The target is a Bet v I/major latex protein domain-containing protein from the plant order Lamiales. Its binding site combines an exposed β-strand, a neighbouring helix and the loop leading into that helix.

Target sequence: MVAITYDMEVPSSAPAAKMFKAMVLDADTLIPKIMPQAIKNVEILEGDGGVGTVKIIHFGEGSHYTSAKHRVEAIDKENLTHTYSIIEGDALAGVLESITYHIKIVPTEDGGCICKNRSIYNTKGEVEINDEKIKEGKEKAMAMFKAIEAYVQSNPDA

Starting minibinder, 66 residues: QLRRRFSPDVRIEREGDEWVLTAVVPTRDGPVRQSAAGPASAPPSALRFAELFFLKGARYYRRLAQ

Predicted complex (target, then binder):
């Protein structure tokens, strides 16, 4: 098994605490409201939303995928960090054992933030590459980030 | 070999027992920074996966920045 790590840092003019609240704490209800084509709804299988929670993400009609099972590994509201894993779903495509995401949102001196995401792809061994699925996943993730950012900036009380 | 496929603002370096790819894409809100890494001992198919995964991401963000 080979782990491939991908790091991404995206600057934003939105405040860090509000981005964390929208992207992490409120995401299960917020994202289906603002991007139903991406996520139709979220179903809790175990837990209460905290660490150890297992949930199913039901993707919307704009998605190539049907569903994914997520496990919440960590939430730290003081340091604005979140870790979760995709443990089942067609996004693993028979080539990945799992995907783990580490999110950290860092406030900047200008009142905005830097959103850091580390993705760890745990491969099952030899990999079959599907370029279009990789491209589609990255495009949808950034579209979701931009939609959340726009929501936060349009709703100052959120 | 990976350098043959990359633009001047994409770099690959060996850091100990890992290989590392880095890219920086300027945007209106500041630079988007990307990196990918894996073990230097990884089989060739894993290296090709990481290369393609990184290149597709870097190209996509460059297009969005324009």
């Amino acid at each position: 098994m080979v782990a491939i790590t991908y790091d991404m840092e995206v600057p934003s003019s939105a405040p860090a605490a509000k981005m964390f609240k929208a992207m992490v704490l409120d995401a299960d209800t917020l994202i289906p409201k603002i991007m139903p084509q991406a996520i139709k709804n979220v179903e809790i299988l175990e837990g209460d939303g905290g660490v150890g929670t297992v949930k199913i993400i039901h993707f919307g009609e704009g998605s190539h995928y049907t569903s994914a099972k997520h496990r919440v590994e960590a939430i730290d509201k003081e340091n604005l960090t979140h870790t979760y894993s995709i443990i089942e779903g067609d996004a693993l495509a028979g080539v990945l054992e799992s995907i783990t995401y580490h999110i950290k949102i860092v406030p900047t001196e200008d009142g905005g933030c830097i959103c850091k995401n580390r993705s760890i792809y745990n491969t099952k061994g030899e990999v079959e590459i599907n370029d279009e699925k990789i491209k589609e996943g990255k495009e949808k993730a950034m579209a979701m980030f931009k939609a959340i950012e726009a929501y936060v900036q349009s709703n100052p009380d959120a | 070999q990976l350098r043959r496929r990359f633009s001047p603002d994409v770099r690959i370096e060996r850091e100990g027992d890992e290989w590392v790819l880095t890219a920086v894409v300027p945007t209106r809100d500041g630079p988007v920074r990307q990196s990918a890494a894996g073990p230097a001992s990884a089989p060739p198919s894993a290296l090709r996966f990481a290369e393609l995964f990184f290149l597709k991401g870097a190209r996509y963000y460059r297009r969005l920045a324009q």

The binder's third strand pairs with the target's strand through backbone hydrogen bonds to T5, D7 and E9, while the binder's helix lies against target Y6, I134 and M142. All structures and binding effects here come from computation rather than measurement. Each round mutates the incumbent, the best binder so far.

## Round 1

If I introduce A37R and F49L, does binding go down?

Prediction: No, it goes up, and both mutations carry forward. Strand position 37 keeps its backbone hydrogen bond to target T5. In the helix, F49 touches target V127, I129 and I134, whereas the smaller leucine retains only I129. These contacts do not explain the gain.

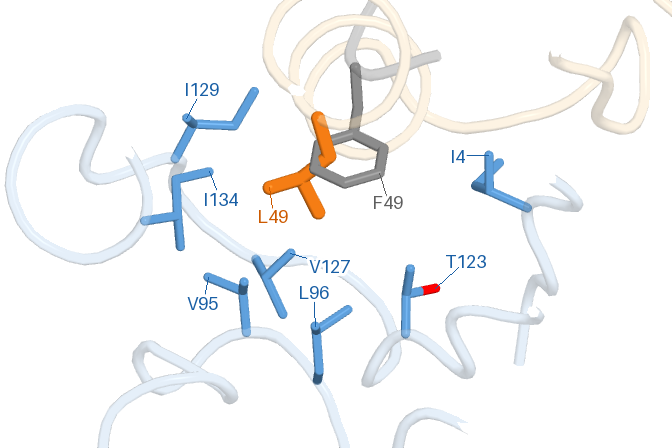
F49L is shown with the old side chain gray, the new one orange and target residues, including V127, I129 and I134, blue. Dashes in these pictures mark polar contacts in a single prediction; the text goes by what most predictions agree on, which may be fewer bonds.

## Round 2

Would L47R, K56F and G57V disrupt binding?

Prediction: Yes, severely, and the variant cannot be placed reliably on the target. In the incumbent's helix, L47 makes no lasting target contact, while K56 and G57 graze the target helix around K138. Added bulk may crowd that junction, but no mutation is isolated.

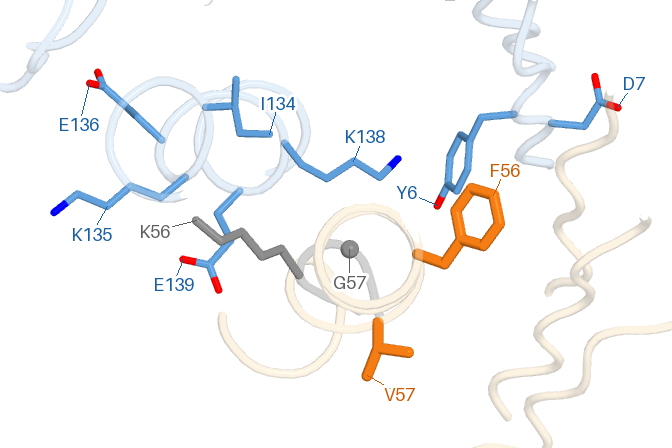
K56F and G57V are overlaid on the incumbent's pose near target K135, K138 and E139.

## Round 3

How does the R33F, R37H and F54Y variant stack up against the incumbent?

Prediction: Far behind, with no dependable binding mode. Strand residues R33 and R37 hold target E9 and T5 through the backbone, and helix residue F54 brushes target Y6. Tyrosine's hydroxyl might fit poorly there, though the cause is unresolved.

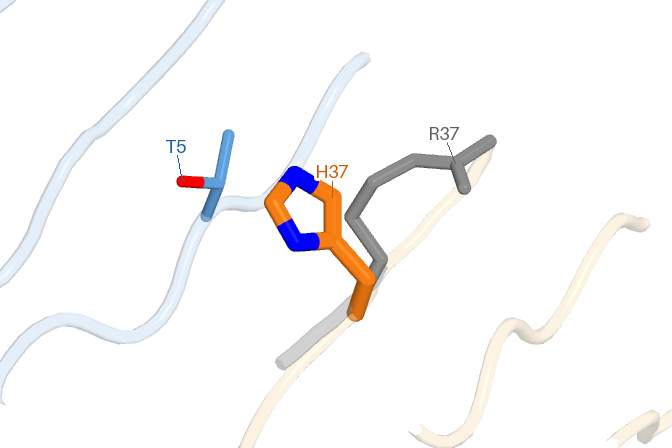
R37H appears beside target T5.

## Round 4

If the incumbent acquires R37S, S45I and L52F, which way does binding move?

Prediction: Sharply downward, most likely, leaving the binder's placement uncertain. Beforehand, R37 pairs with target T5, while in the helix S45 meets target I129 and L52 meets target D131 and I134. The larger helix side chains may not fit.

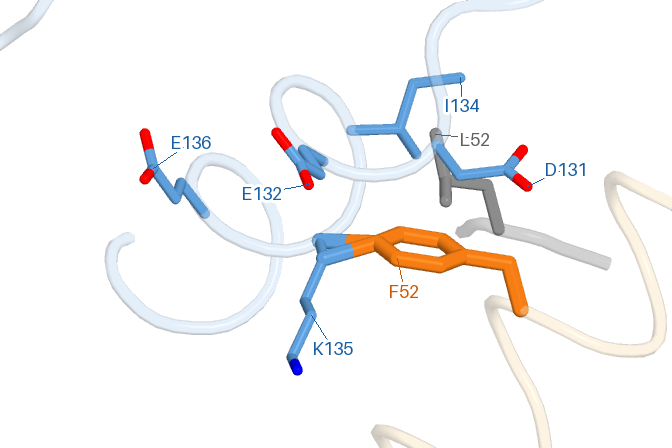
L52F is shown with target D131, I134 and K135.

## Round 5

Should the R33V, A50I and F54E variant bind worse than the incumbent?

Prediction: Yes, far worse, and no convincing complex forms. In the incumbent, R33 pairs with target E9, and helix residues A50 and F54 lightly touch target I4 and Y6, respectively. Extra bulk or a negative charge on this hydrophobic patch could be costly.

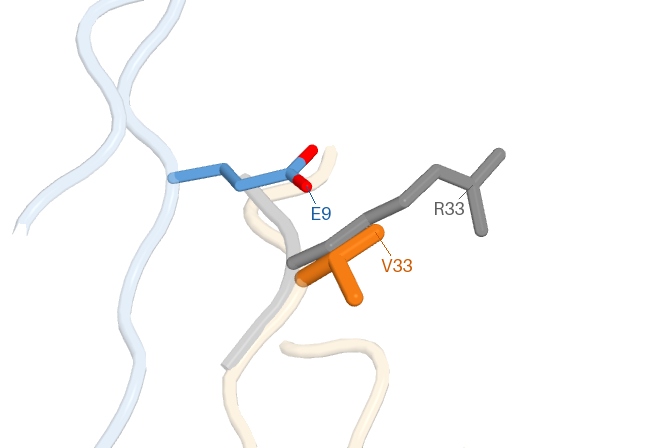
R33V appears beside target E9.

## Round 6

Are P44F and A46M together favourable or unfavourable for binding?

Prediction: Strongly unfavourable, with no trustworthy bound structure. Both sit near the start of the binder's helix, where P44 has no stable target partner and A46 skims target V2 and I4. Methionine may be too long, or losing proline may unsettle the helix's first turn.

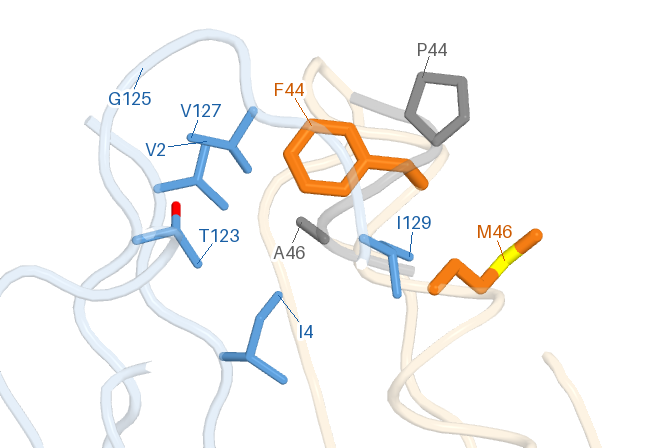
A46M and P44F are overlaid on the incumbent's pose near target V2, I4 and V127.

## Round 7

If I introduce G38F, A46L and Y60L, does binding go down?

Prediction: Yes, it drops steeply, and the binder finds no clear position. Strand residue G38 and helix residue A46 lie close to target I4, so enlarging both may overfill the space. Helix residue Y60 rests on target M142 and hydrogen-bonds to its backbone, which leucine's side chain cannot do.

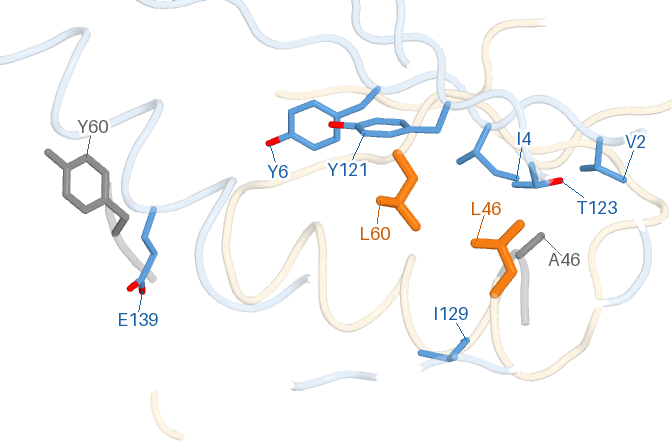
Y60L and A46L are overlaid on the incumbent's pose with target V2, I4 and E139.

## Round 8

Would F53M and F54I disrupt binding?

Prediction: No, they greatly enhance it, and this variant becomes the incumbent. Helix position 53 keeps target Y121 and trades I134 for Y6. Binder I54 settles against target Y6, which F54 only grazes, and binder P43 gains target E126. Together, the two nonaromatic side chains seem to fit around the tyrosine better.

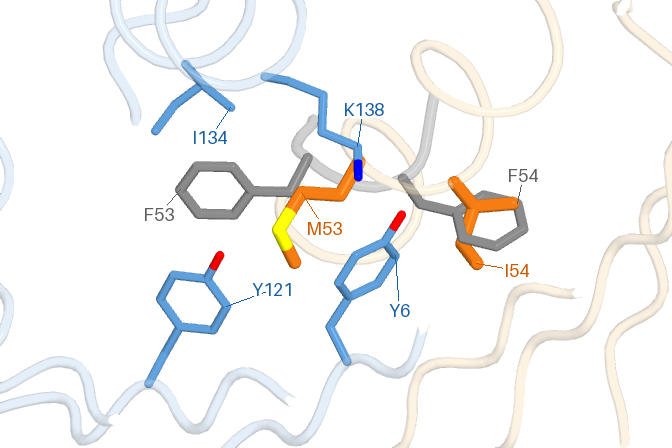
F53M and F54I are shown with target Y6, Y121, I134 and K138.

## Round 9

How does the S35I and A36F variant compare with the incumbent?

Prediction: Far behind it. Strand position 35 keeps its backbone bond to target D7. Phenylalanine at 36 reaches target I4 as well as alanine's partner Y6, but binder I54 loses Y6. The new ring may be displacing that helix residue.

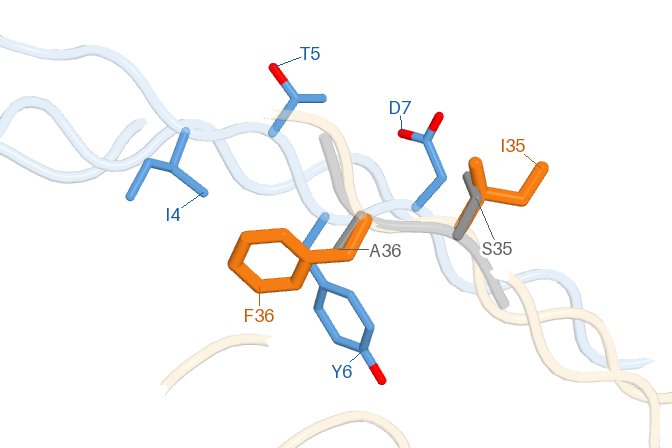
A36F and S35I appear alongside target I4, T5, Y6 and D7.

## Round 10

If the incumbent acquires M53L and G57V, which way does binding move?

Prediction: Probably nowhere, so the incumbent stays. In the helix, L53 keeps target Y6 and Y121 and adds K138, while V57 presses on target M8 and K138, which glycine hardly reaches. Binder K56 gains a salt bridge to target D131, but binder Q34 and Y61 lose target M8, perhaps cancelling the gains.

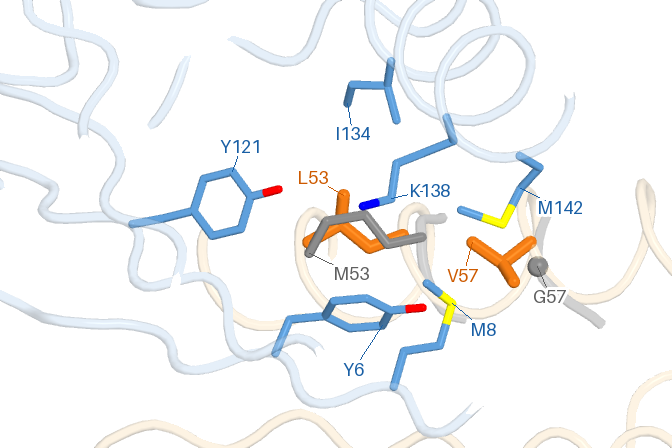
M53L and G57V are shown with target Y6, M8, Y121 and K138.

## Round 11

Should the R33N and A46Q variant bind worse than the incumbent?

Prediction: Yes, worse. Position 33 keeps its backbone bond to target E9. Glutamine at 46 retains alanine's contact with target I4, adds V2 and hydrogen-bonds to T123. However, binder S45 loses target V127, and binder D29 loses target S12. A long polar residue may sit awkwardly here.

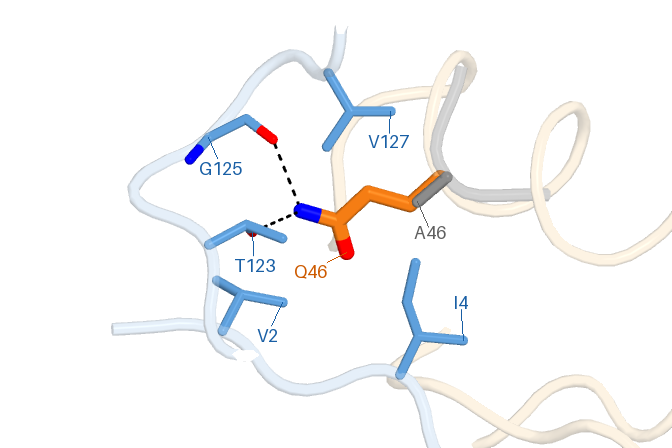
A46Q appears among target V2, I4, T123 and V127.

## Round 12

Are G38V, L49F and M53L together favourable or unfavourable?

Prediction: Favourable, and all three carry forward. V38 rests against target I4, which glycine only skims. F49 extends leucine's contacts with target I129 and I134 to I4, Y121 and V127, while L53 keeps target Y6 and Y121. Binder A42 gains target V2 as binder W19 loses I4. Fuller hydrophobic packing plausibly explains the gain, though no mutation can be credited alone.

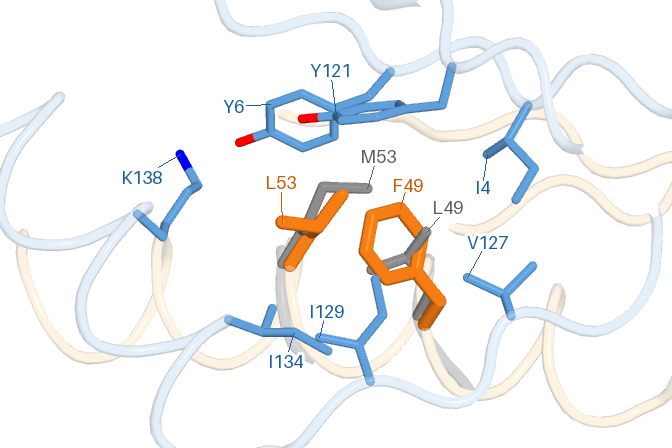
L49F and M53L are shown with target I4, Y6, Y121, V127, I129 and I134.

## Round 13

If I introduce V32W and R48K, does binding go down?

Prediction: Yes, it drops sharply. Strand residue V32 touches target V10; tryptophan adds M8, M142 and a hydrogen bond to the E9 backbone. Yet binder Q34 loses target M8 and binder D29 loses target S12, suggesting that the large ring disturbs its neighbours. Helix position 48 has no persistent target contact either way.

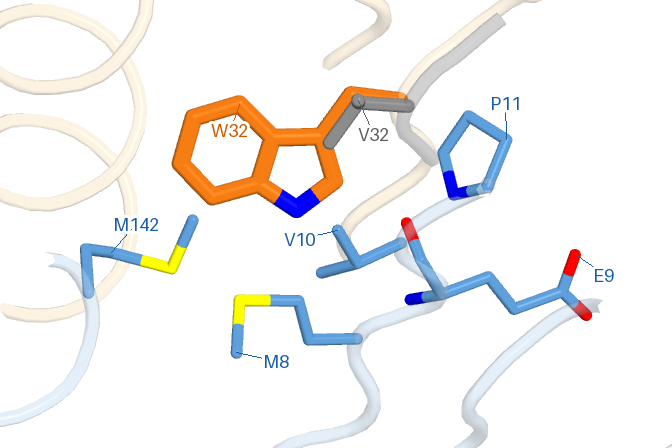
V32W appears with target M8, E9, V10 and M142.

## Round 14

Would F49I and Y60M disrupt binding?

Prediction: Yes, badly. I49 loses the ring's contacts with target Y121 and I134. M60 keeps target M142 but exchanges K146 for M8 and K138, and binder S45 loses its hydrogen bond to target E126. Losing either aromatic ring from the helix could be responsible.

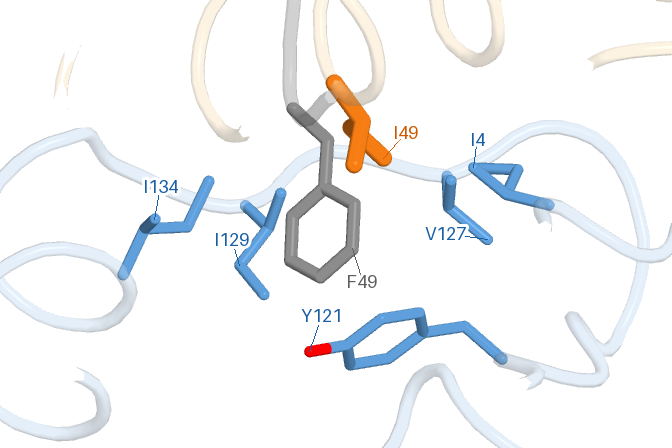
F49I is shown among target I4, Y121, V127, I129 and I134.

## Round 15

How does the L52V and K56Y variant stack up against the incumbent?

Prediction: Roughly level, so neither mutation is kept. Helix position 52 retains target D131 and I134 but loses K135. Y56 touches only target K135, giving up lysine's K138 contact and E139 salt bridge, while binder L53 gains target I134. That salt bridge appears dispensable here.

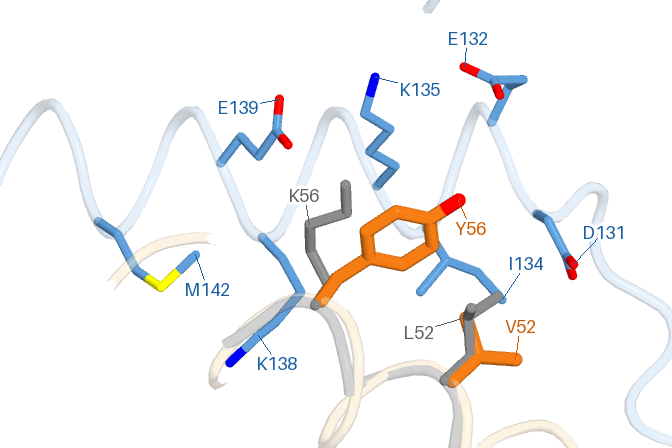
K56Y and L52V appear beside target D131, I134, K135 and E139.

## Round 16

If the incumbent acquires R33V and R37L, which way does binding move?

Prediction: It probably stays flat, and the incumbent remains. Both strand positions keep their backbone bonds to target E9 and T5, which need no particular side chain. Elsewhere, new salt bridges to target D131 and E139 may offset binder F49 and Y60 losing target I129 and K146, respectively.

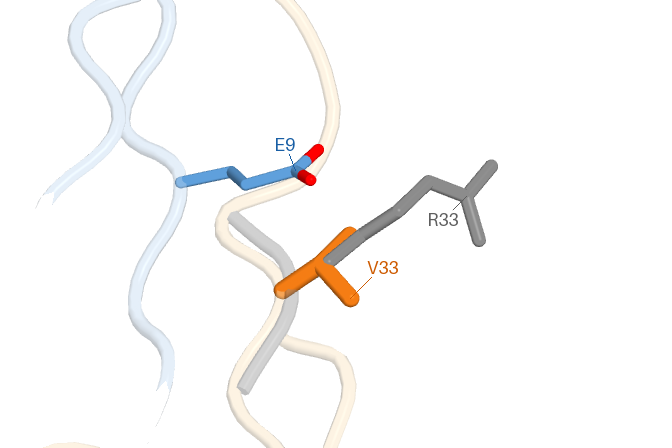
R33V is shown next to target E9.

## What this target wants

The best design comes from round 12 and is predicted to bind far better than the start. It carries A37R, G38V, F53L and F54I, with phenylalanine back at 49.

Final sequence: QLRRRFSPDVRIEREGDEWVLTAVVPTRDGPVRQSARVPASAPPSALRFAELLILKGARYYRRLAQ

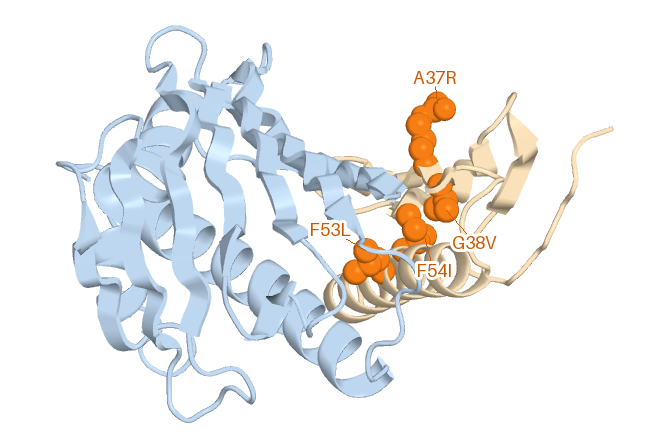
The final complex shows the target in pale blue, the binder in pale orange and side chains differing from the start as orange spheres.

The predictions favour a binder strand whose positions 33, 35 and 37 pair with the target's backbone, with some side-chain freedom at 33 and 37. Alongside them, modestly sized V32, Q34, A36 and V38 cover target V10, M8, Y6 and I4.

On the binder's helix, they favour aromatic F49 in the hydrophobic hollow around target Y121 and I134, nonaromatic hydrophobic residues at 53 and 54 against target Y6, and tyrosines at 60 and 61 over target M142. Small S45 and A46 seem to suit the approach to the target's loop and I4.

They disfavour variants with large rings at binder positions 32 or 36, longer side chains at 46, or tyrosine or glutamate at 54. Each warning is an inference, since these mutations always come with others.